A lysine sat midway along one helix of the target, its charged tip set among leucine and isoleucine side chains. The target was an anti-sigma regulatory factor (a Ser/Thr protein kinase) from Thermomonosporaceae, and its partner was a designed minibinder of 93 residues. All structures and binding outcomes described here were computed, and none was tested by experiment.

Target sequence: MRAIPEVKETVRRPQIGESRVHRFPLPPHPIAAEQARLLTKIALADWDLRDALDNALIIVAELATNAMKAGDVFRLSLTRQGDTVLIEVWDGSEALPDRRRRSVDQVDGRGLLLVEGCSTDWGWRLEDQGGKTVWAIAGEPVTEGTSPLRM

Starting binder sequence: DDDDNDLSVKSIIKDIIDFAKKLAELGLVDDYFKYQPEDSEIEKSKFGGLTLEKYFKADKDDNTLTFKIYDEDGELILEVEVNGKSQLILKLN

This is the structural model for those sequences.
Amino acid sequence: MRAIPEVKETVRRPQIGESRVHRFPLPPHPIAAEQARLLTKIALADWDLRDALDNALIIVAELATNAMKAGDVFRLSLTRQGDTVLIEVWDGSEALPDRRRRSVDQVDGRGLLLVEGCSTDWGWRLEDQGGKTVWAIAGEPVTEGTSPLRM
Amino acid sequence: DDDDNDLSVKSIIKDIIDFAKKLAELGLVDDYFKYQPEDSEIEKSKFGGLTLEKYFKADKDDNTLTFKIYDEDGELILEVEVNGKSQLILKLN
């Protein structure tokens, strides 16, 4: 398993203008997955990113569900990147996604398989001030050689 | 086929109300103060030409989470409030 891909720093900085990074503290409770879906839906409506919606909702629910296992507040960040959205979820645990057990334990490994299948790219990083961020990009490139998802 | 129901104004407003209702039913407003004990800044979002403001307010007698929805002209059209006594308050304009 490769480590986190080279992180492109531009997507983490505050954006100037109409596109904004939204950060939301969320409680470590199952309701937070519903809250994360609502917040994502609002952001995608604001940014008119309909094509990314279904995948973004799956991604954000899985990332929130994993983050709440840390047992403390976690944070969702949503950043528009042209036709895609960057979804970032931070929690205070430094337990990294276990690459050696990614698909062995279906309880833990299934969420990352869904994230990988629904995202254009994903990864994670440890934060200098503690905790980790798991990130994913939702959205389709403009043109493919085969049919895109039905929408 | 475009599916406007998932990102429609009506769908999002329903989801906001349903979320506030569930917070009230589960008594979760006070849990926000366990994890964020100070008043939050007003969070502003846009959808379908409307503006959503969301904020927490701590009070000695009650903690509240408020959503305010404004139309394109800046007029308040809906306020949804849930408090630490598990009360949901809807104010239509």
């Amino acid at each position: 398993m490769r480590a986190i891909p080279e992180v492109k720093e531009t997507v983490r900085r505050p954006q100037i203008g109409e596109s904004r990074v939204h950060r939301f503290p969320l409680p470590p409770h199952p309701i937070a997955a519903e809250q994360a879906r609502l917040l994502t839906k609002i952001a995608l409506a604001d940014w008119d990113l309909r094509d990314a919606l279904d995948n973004a909702l799956i991604i954000v629910a899985e990332l929130a569900t994993n983050a709440m296992k840390a047992g403390d507040v976690f944070r969702l960040s949503l950043t528009r990147q042209g036709d895609t959205v960057l979804i970032e979820v931070w929690d205070g645990s430094e337990a990294l996604p276990d690459r050696r057990r990614r698909s062995v334990d279906q309880v833990d490994g299934r969420g990352l398989l869904l994230v990988e299948g629904c995202s254009t790219d994903w990864g994670w990083r440890l934060e200098d001030q503690g905790g980790k961020t798991v990130w994913a990009i939702a959205g389709e490139p403009v043109t493919e050689g085969t049919s895109p998802l039905r929408m | 086929d475009d599916d406007d129901n998932d990102l429609s104004v009506k769908s999002i407003i329903k989801d906001i109300i349903d979320f506030a209702k569930k917070l009230a039913e589960l008594g979760l407003v006070d849990d926000y103060f366990k994890y964020q004990p100070e008043d939050s800044e007003i969070e502003k979002s846009k959808f379908g030409g409307l503006t959503l403001e969301k904020y927490f307010k701590a009070d000695k007698d009650d903690n509240t989470l408020t959503f305010k929805i404004y139309d394109e002209d800046g007029e308040l059209i809906l306020e949804v409030e849930v408090n630490g006594k598990s009360q949901l308050i809807l104010k239509l304009n």

In the starting model that lysine, target K41, formed a salt bridge with binder D15 and hydrogen bonds with binder S11 and the backbone of binder D6. The binder's first helix covered target I31, L38 and I42, while its second helix met the target loop from P27 to H29. Each round altered the parent sequence, meaning the best design so far, and was judged against it.

In round 1, D6Q left predicted binding about where it was. Binder D6, in the loop before the first helix, had rested against target L53, near the like charge of D54. Glutamine removed that pairing and lay along target K41, hydrogen-bonding to it, but binder S11 lost its own bond to the lysine. Gain and loss may have cancelled, and D6 stayed.

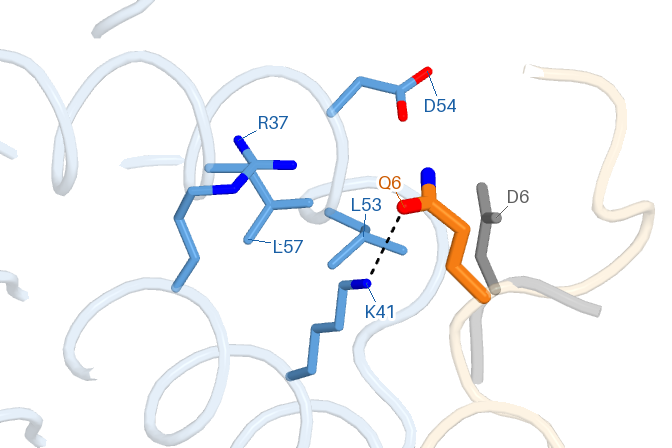
D6Q beside target K41, L53 and D54, with the old side chain in gray, the new in orange and target residues in blue. Dashes in these pictures mark polar contacts in a single prediction; the text follows the consensus of the predictions, so the two can differ.

As far as predicted binding went, L28M in round 2 was neutral and was not kept. Methionine at this position in the second helix met target H29 and I31 just as leucine had, so a more flexible nonpolar chain apparently added nothing.

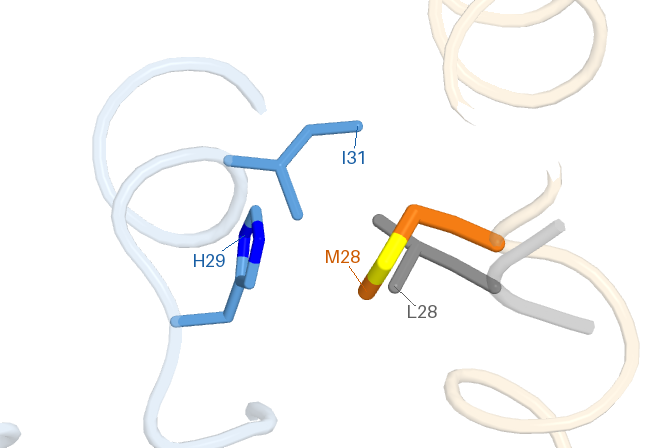
L28M with target H29 and I31.

With K46G in round 3, the complex was expected to form about as readily as before. Binder K46, on the first strand, had only grazed target I42 and D46. Glycine made a backbone-to-backbone hydrogen bond with target D46, while binder I12 lost its contact with target I42, perhaps an even trade. The lysine remained.

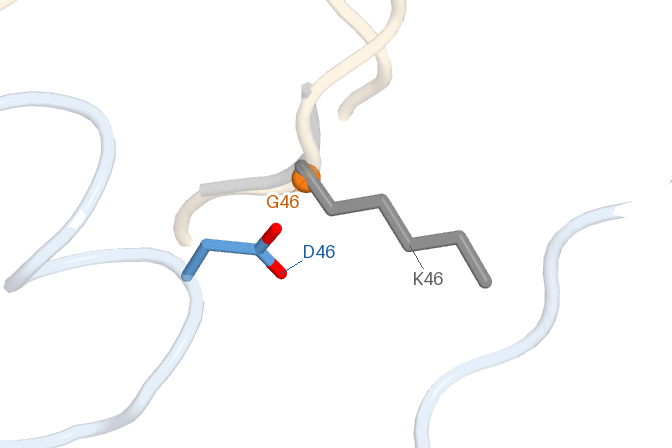
K46G near target D46, with the old binder laid onto the new pose.

The L28I variant of round 4 was predicted to bind about as tightly as the parent sequence, which again stood. Isoleucine, branched closer to the backbone, kept target I31 but no longer reached H29. Together with the methionine result, this suggested that several nonpolar shapes could serve here.

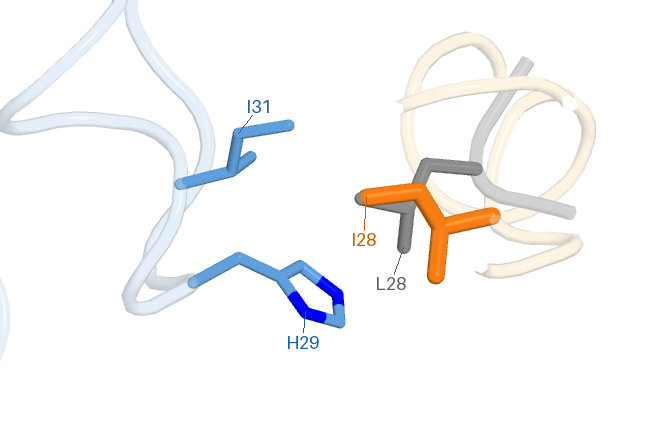
L28I with target H29 and I31.

After F47Y in round 5, the predicted affinity was lower. Binder F47, on the first strand, had lain at the fringe of target I42 and A45. Tyrosine settled against A45, but binder I12 parted from target I42. That contact had also vanished in round 3 without a net penalty, so its loss was at most a partial explanation. The substitution was dropped.

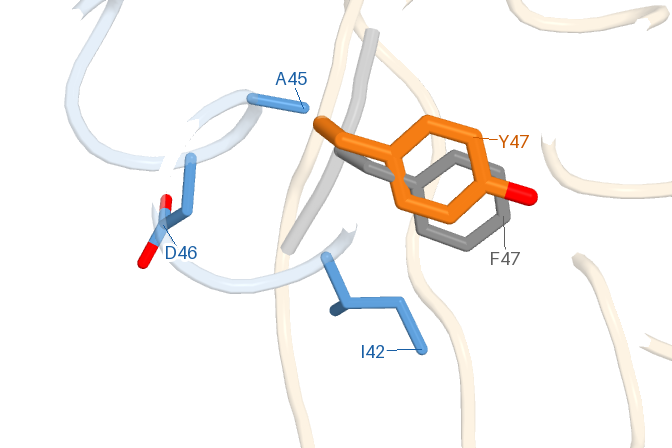
F47Y near target I42, A45 and D46.

The computed effect of D6F + Q36N in round 6 was negative. Phenylalanine kept the contact with target L53, but the backbone hydrogen bond from position 6 to target K41 disappeared. In the loop after the second helix, asparagine sat more closely against target P25 than glutamine had, and binder K46 gained a backbone bond to target D46. The lost bond to K41 was a plausible cost, although neither substitution was tested alone. Both were discarded.

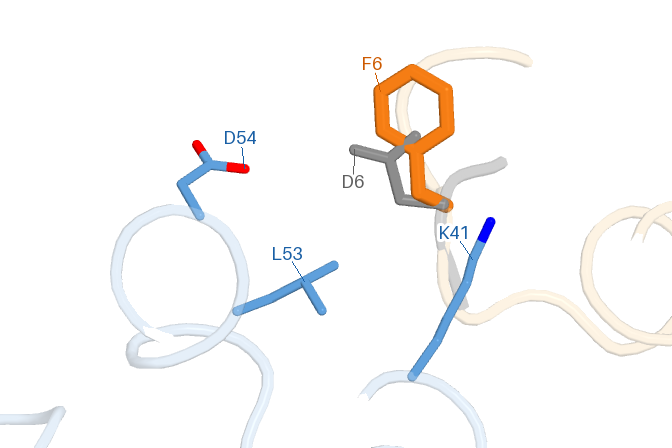
D6F with target K41, L53 and D54.

When L7E was made in round 7, predicted binding went down. From its loop, binder L7 had nestled among target L44, A45 and L53 and the long side chains of K41 and R50. Glutamate held no lasting contact there, and neighboring binder D6 lost its backbone bond to K41. Despite the positive charges around it, this patch seemed to call for a hydrocarbon side chain, and leucine was retained.

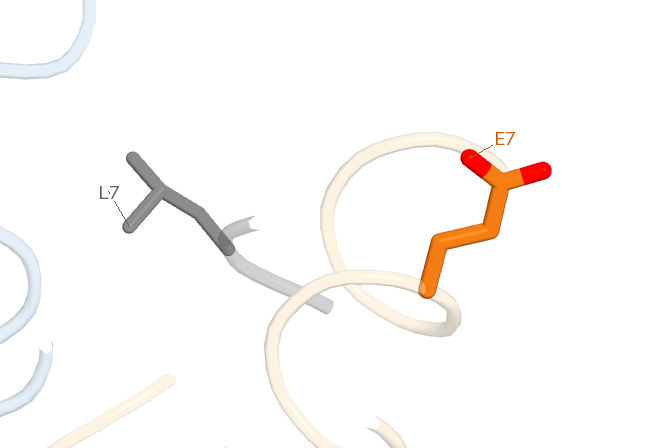
L7E, with the old binder laid onto the new pose and no target residue close enough to be drawn.

For modelled binding, L23I + E43F in round 8 was beneficial, and the pair entered the parent sequence. Position 23, in the first helix, touched target I31 with either side chain. On the first strand, binder E43 had met only target F24, whereas phenylalanine spread across H22, F24, L39 and I42. An aromatic ring plausibly suited this largely nonpolar surface better than a carboxylate, which is costly to remove from water. Because the substitutions came together, however, the gain could not be assigned to either.

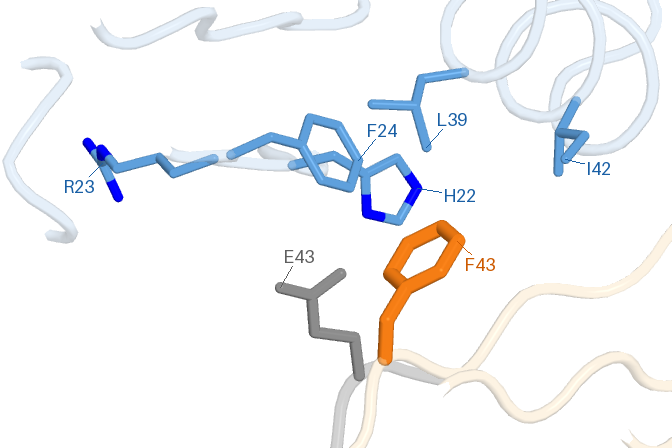
E43F among target H22, F24, L39 and I42.

With Q36M in round 9, the complex was predicted to form about as readily as that of the new parent sequence. Binder Q36 had only brushed target P25, and methionine found no stable partner. Binder F43 also slipped away from target H22, at no evident cost. Glutamine stayed.

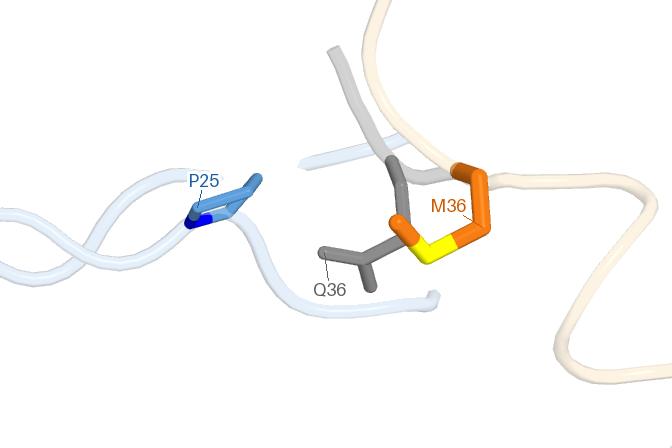
Q36M near target P25.

The I16L + L52K variant of round 10 was predicted to bind far less tightly and was rejected. In the first helix, leucine scarcely reached target L38, against which isoleucine had rested. On the second strand, position 52 left target I42 for D46 on becoming lysine. The whole binder shifted: its F56 moved onto target I42, its L7 lost target K41, and its F43 lost target H22 and F24. Either the altered branching or the new charge beside a nonpolar surface could have upset the fit.

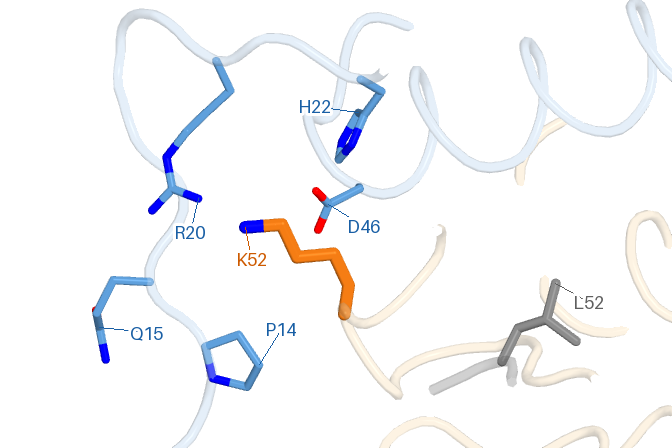
L52K near target R20, H22 and D46, with the old binder laid onto the new pose.

After S45H in round 11, the computed affinity was lower. Binder S45, on the first strand, had hydrogen-bonded to target D46. Histidine gave up that bond and leaned against target H22 and I42 instead. The new contacts did not pay, possibly because the ring was too bulky for a place where the strand ran close to the target, and it was not adopted.

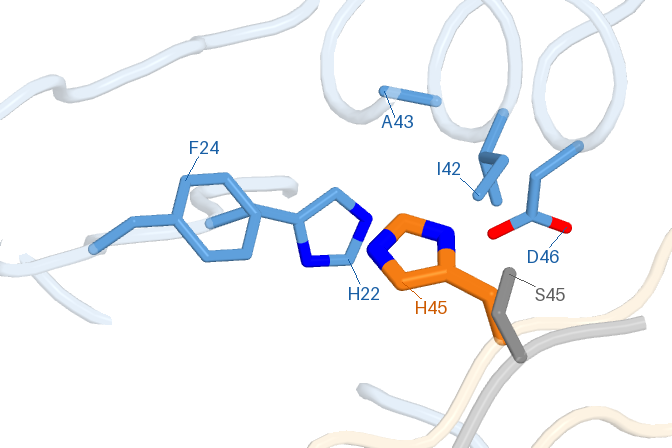
S45H with target H22, I42 and D46.

The effect of D31Y on predicted binding, in round 12, was positive. Binder D31, in the second helix, had made no persistent contact. Tyrosine lay against target P27 and H29 and formed a hydrogen bond to the backbone of P28. Aromatic rings pair well with proline and histidine rings, and a hydroxyl can satisfy an exposed backbone group, so the gain probably came from recruiting an idle position to this target loop. Y31 joined I23 and F43 in the parent sequence.

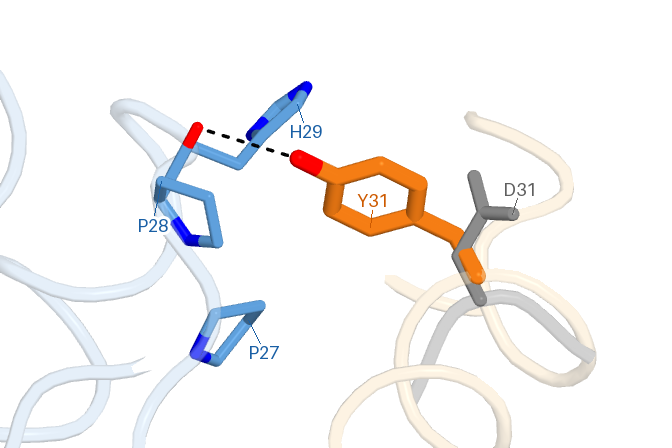
D31Y with target P27, P28 and H29.

Making N5S in round 13 left predicted binding essentially unmoved. Neither asparagine nor serine engaged the target steadily from this spot in the binder's opening loop, and the parent sequence was unchanged.

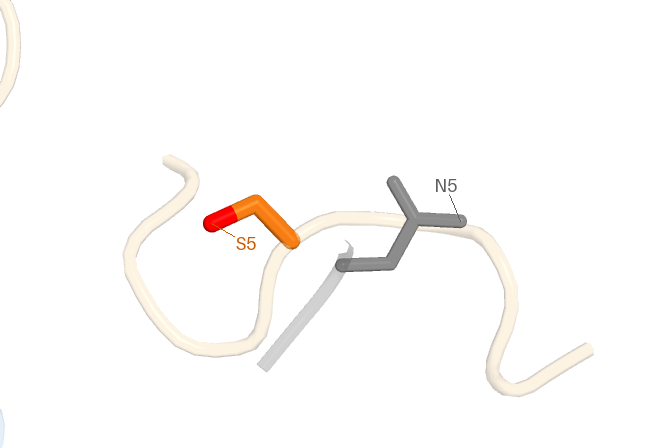
N5S, with no target residue close enough to be drawn.

For predicted binding, F47L + L52S in round 14 was strongly detrimental. Before and after, binder position 47 only skimmed target A45 and position 52 only skimmed target I42, while binder K46 gained a backbone hydrogen bond to target D46. The contacts therefore did not explain the result. Shrinking both nonpolar strand residues might have weakened the binder's own core, and neither substitution was carried forward.

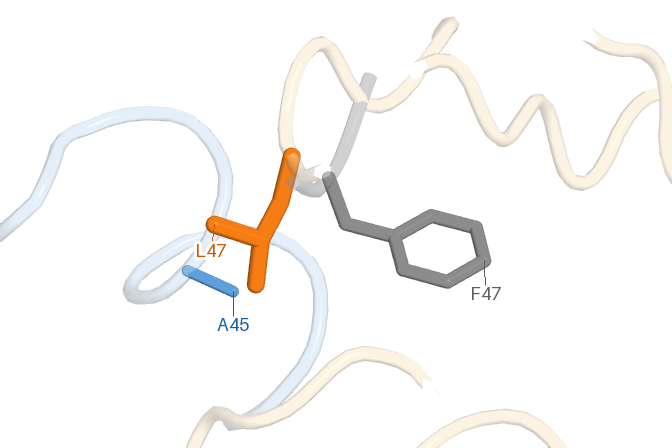
F47L near target A45.

With D15Y in round 15, the complex was expected to form far less readily. Tyrosine in the first helix lay against target L38 and K41 but could not replace the aspartate's salt bridge to that lysine. The binder shifted, its D6 and S11 lost their hydrogen bonds to K41, and its L7 lost target L44. A new contact between binder L26 and target H29 did not compensate. The salt bridge appeared to organize the polar network around the lysine, and D15 was kept.

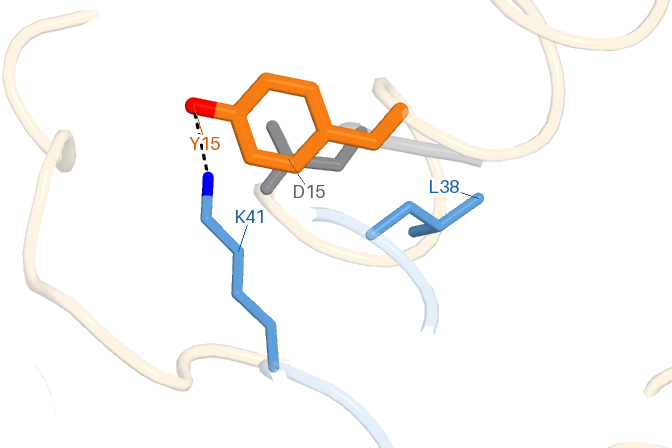
D15Y with target L38 and K41.

The D4N + F19M variant of round 16 was modelled as binding far less tightly than the parent sequence. Binder D4, a loop residue paired with target R50 in the starting design, by now had no steady partner, and as asparagine it gained a backbone hydrogen bond to target K41. In the first helix, methionine retained phenylalanine's contacts with target I31, Q35 and L38 and added E34, while binder K22 lost target I31. A flexible chain may have filled this space less well than a flat ring, but the contacts did not account for so large a drop or single out either substitution. Both were set aside.

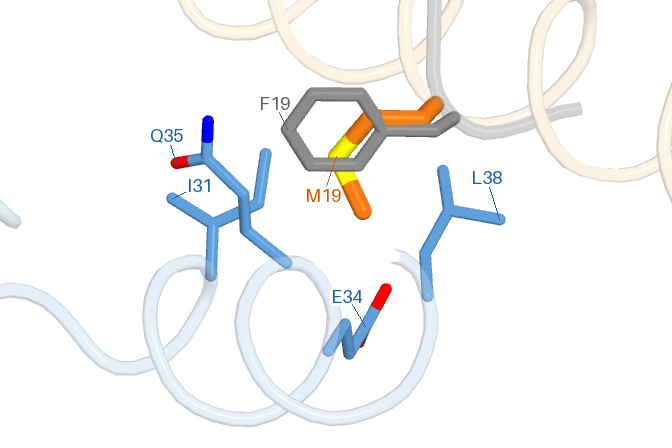
F19M among target I31, E34, Q35 and L38.

After S45A in round 17, the predicted affinity was higher, and the substitution was kept. In the model of the current parent sequence, binder S45 made only glancing contact with target H22, I42 and D46. Alanine fitted against D46, binder K46 gained a backbone hydrogen bond to the same aspartate, and binder I16 reached target I42. Read alongside the histidine result, this suggested that a small side chain let the strand settle closely and that the serine hydroxyl was dispensable.

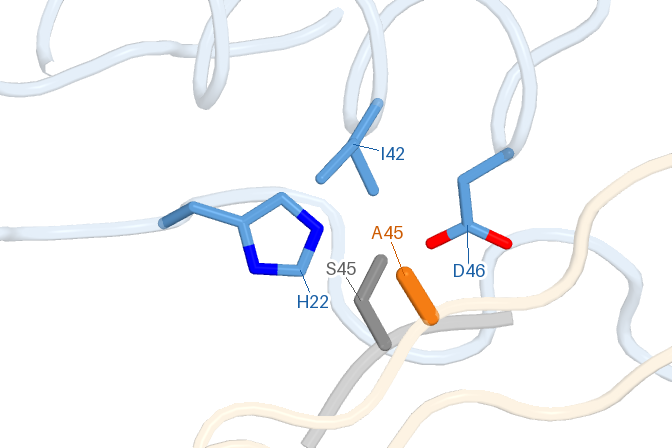
S45A with target H22, I42 and D46.

The best design thus carried L23I + D31Y + E43F + S45A. Its predicted binding was far better than that of the starting design, and its interface was modelled with confidence.

Final binder sequence: DDDDNDLSVKSIIKDIIDFAKKIAELGLVDYYFKYQPEDSEIFKAKFGGLTLEKYFKADKDDNTLTFKIYDEDGELILEVEVNGKSQLILKLN

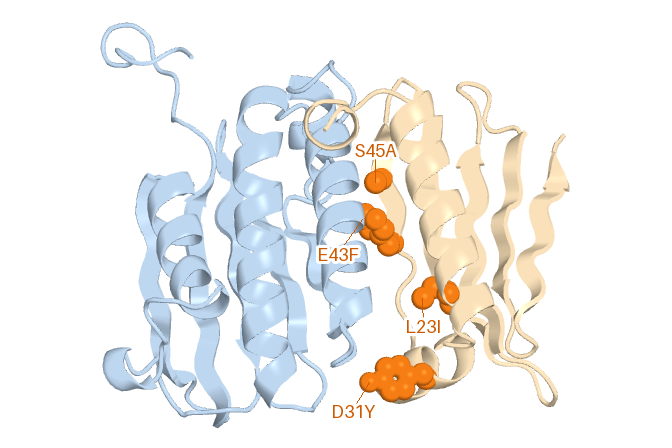
The whole final complex, with the target in pale blue, the binder in pale orange and the side chains that differ from the start as orange spheres.

The predictions favored a binder that surrounded target K41 with polar partners: a carboxylate at binder position 15, supported by S11 and the backbone of D6, with a leucine at position 7 lodged in the adjacent patch. Along the target's nonpolar stripe of I31, L38 and I42, the favored design placed hydrophobic side chains at binder positions 12, 16, 19, 23, 28 and 52, with some freedom of shape at 28. Aromatic rings covered the flanks, with binder Y31, Y32 and Y35 on the target's proline-bearing loop and binder F43, which arrived together with I23, beside target F24. Binder position 45 did best as a small alanine, next to the backbone bonds from binder K46 to target D46.

The predictions disfavored a negative charge at binder position 7, an aromatic ring in place of the salt bridge at 15, histidine at 45 and tyrosine at 47. Replacing binder L52 with a polar residue or F19 with methionine also warranted caution, though each was seen only in paired substitutions. Added contacts alone were a poor guide, and they gave no predicted gain when the bonds around target K41 were lost in exchange.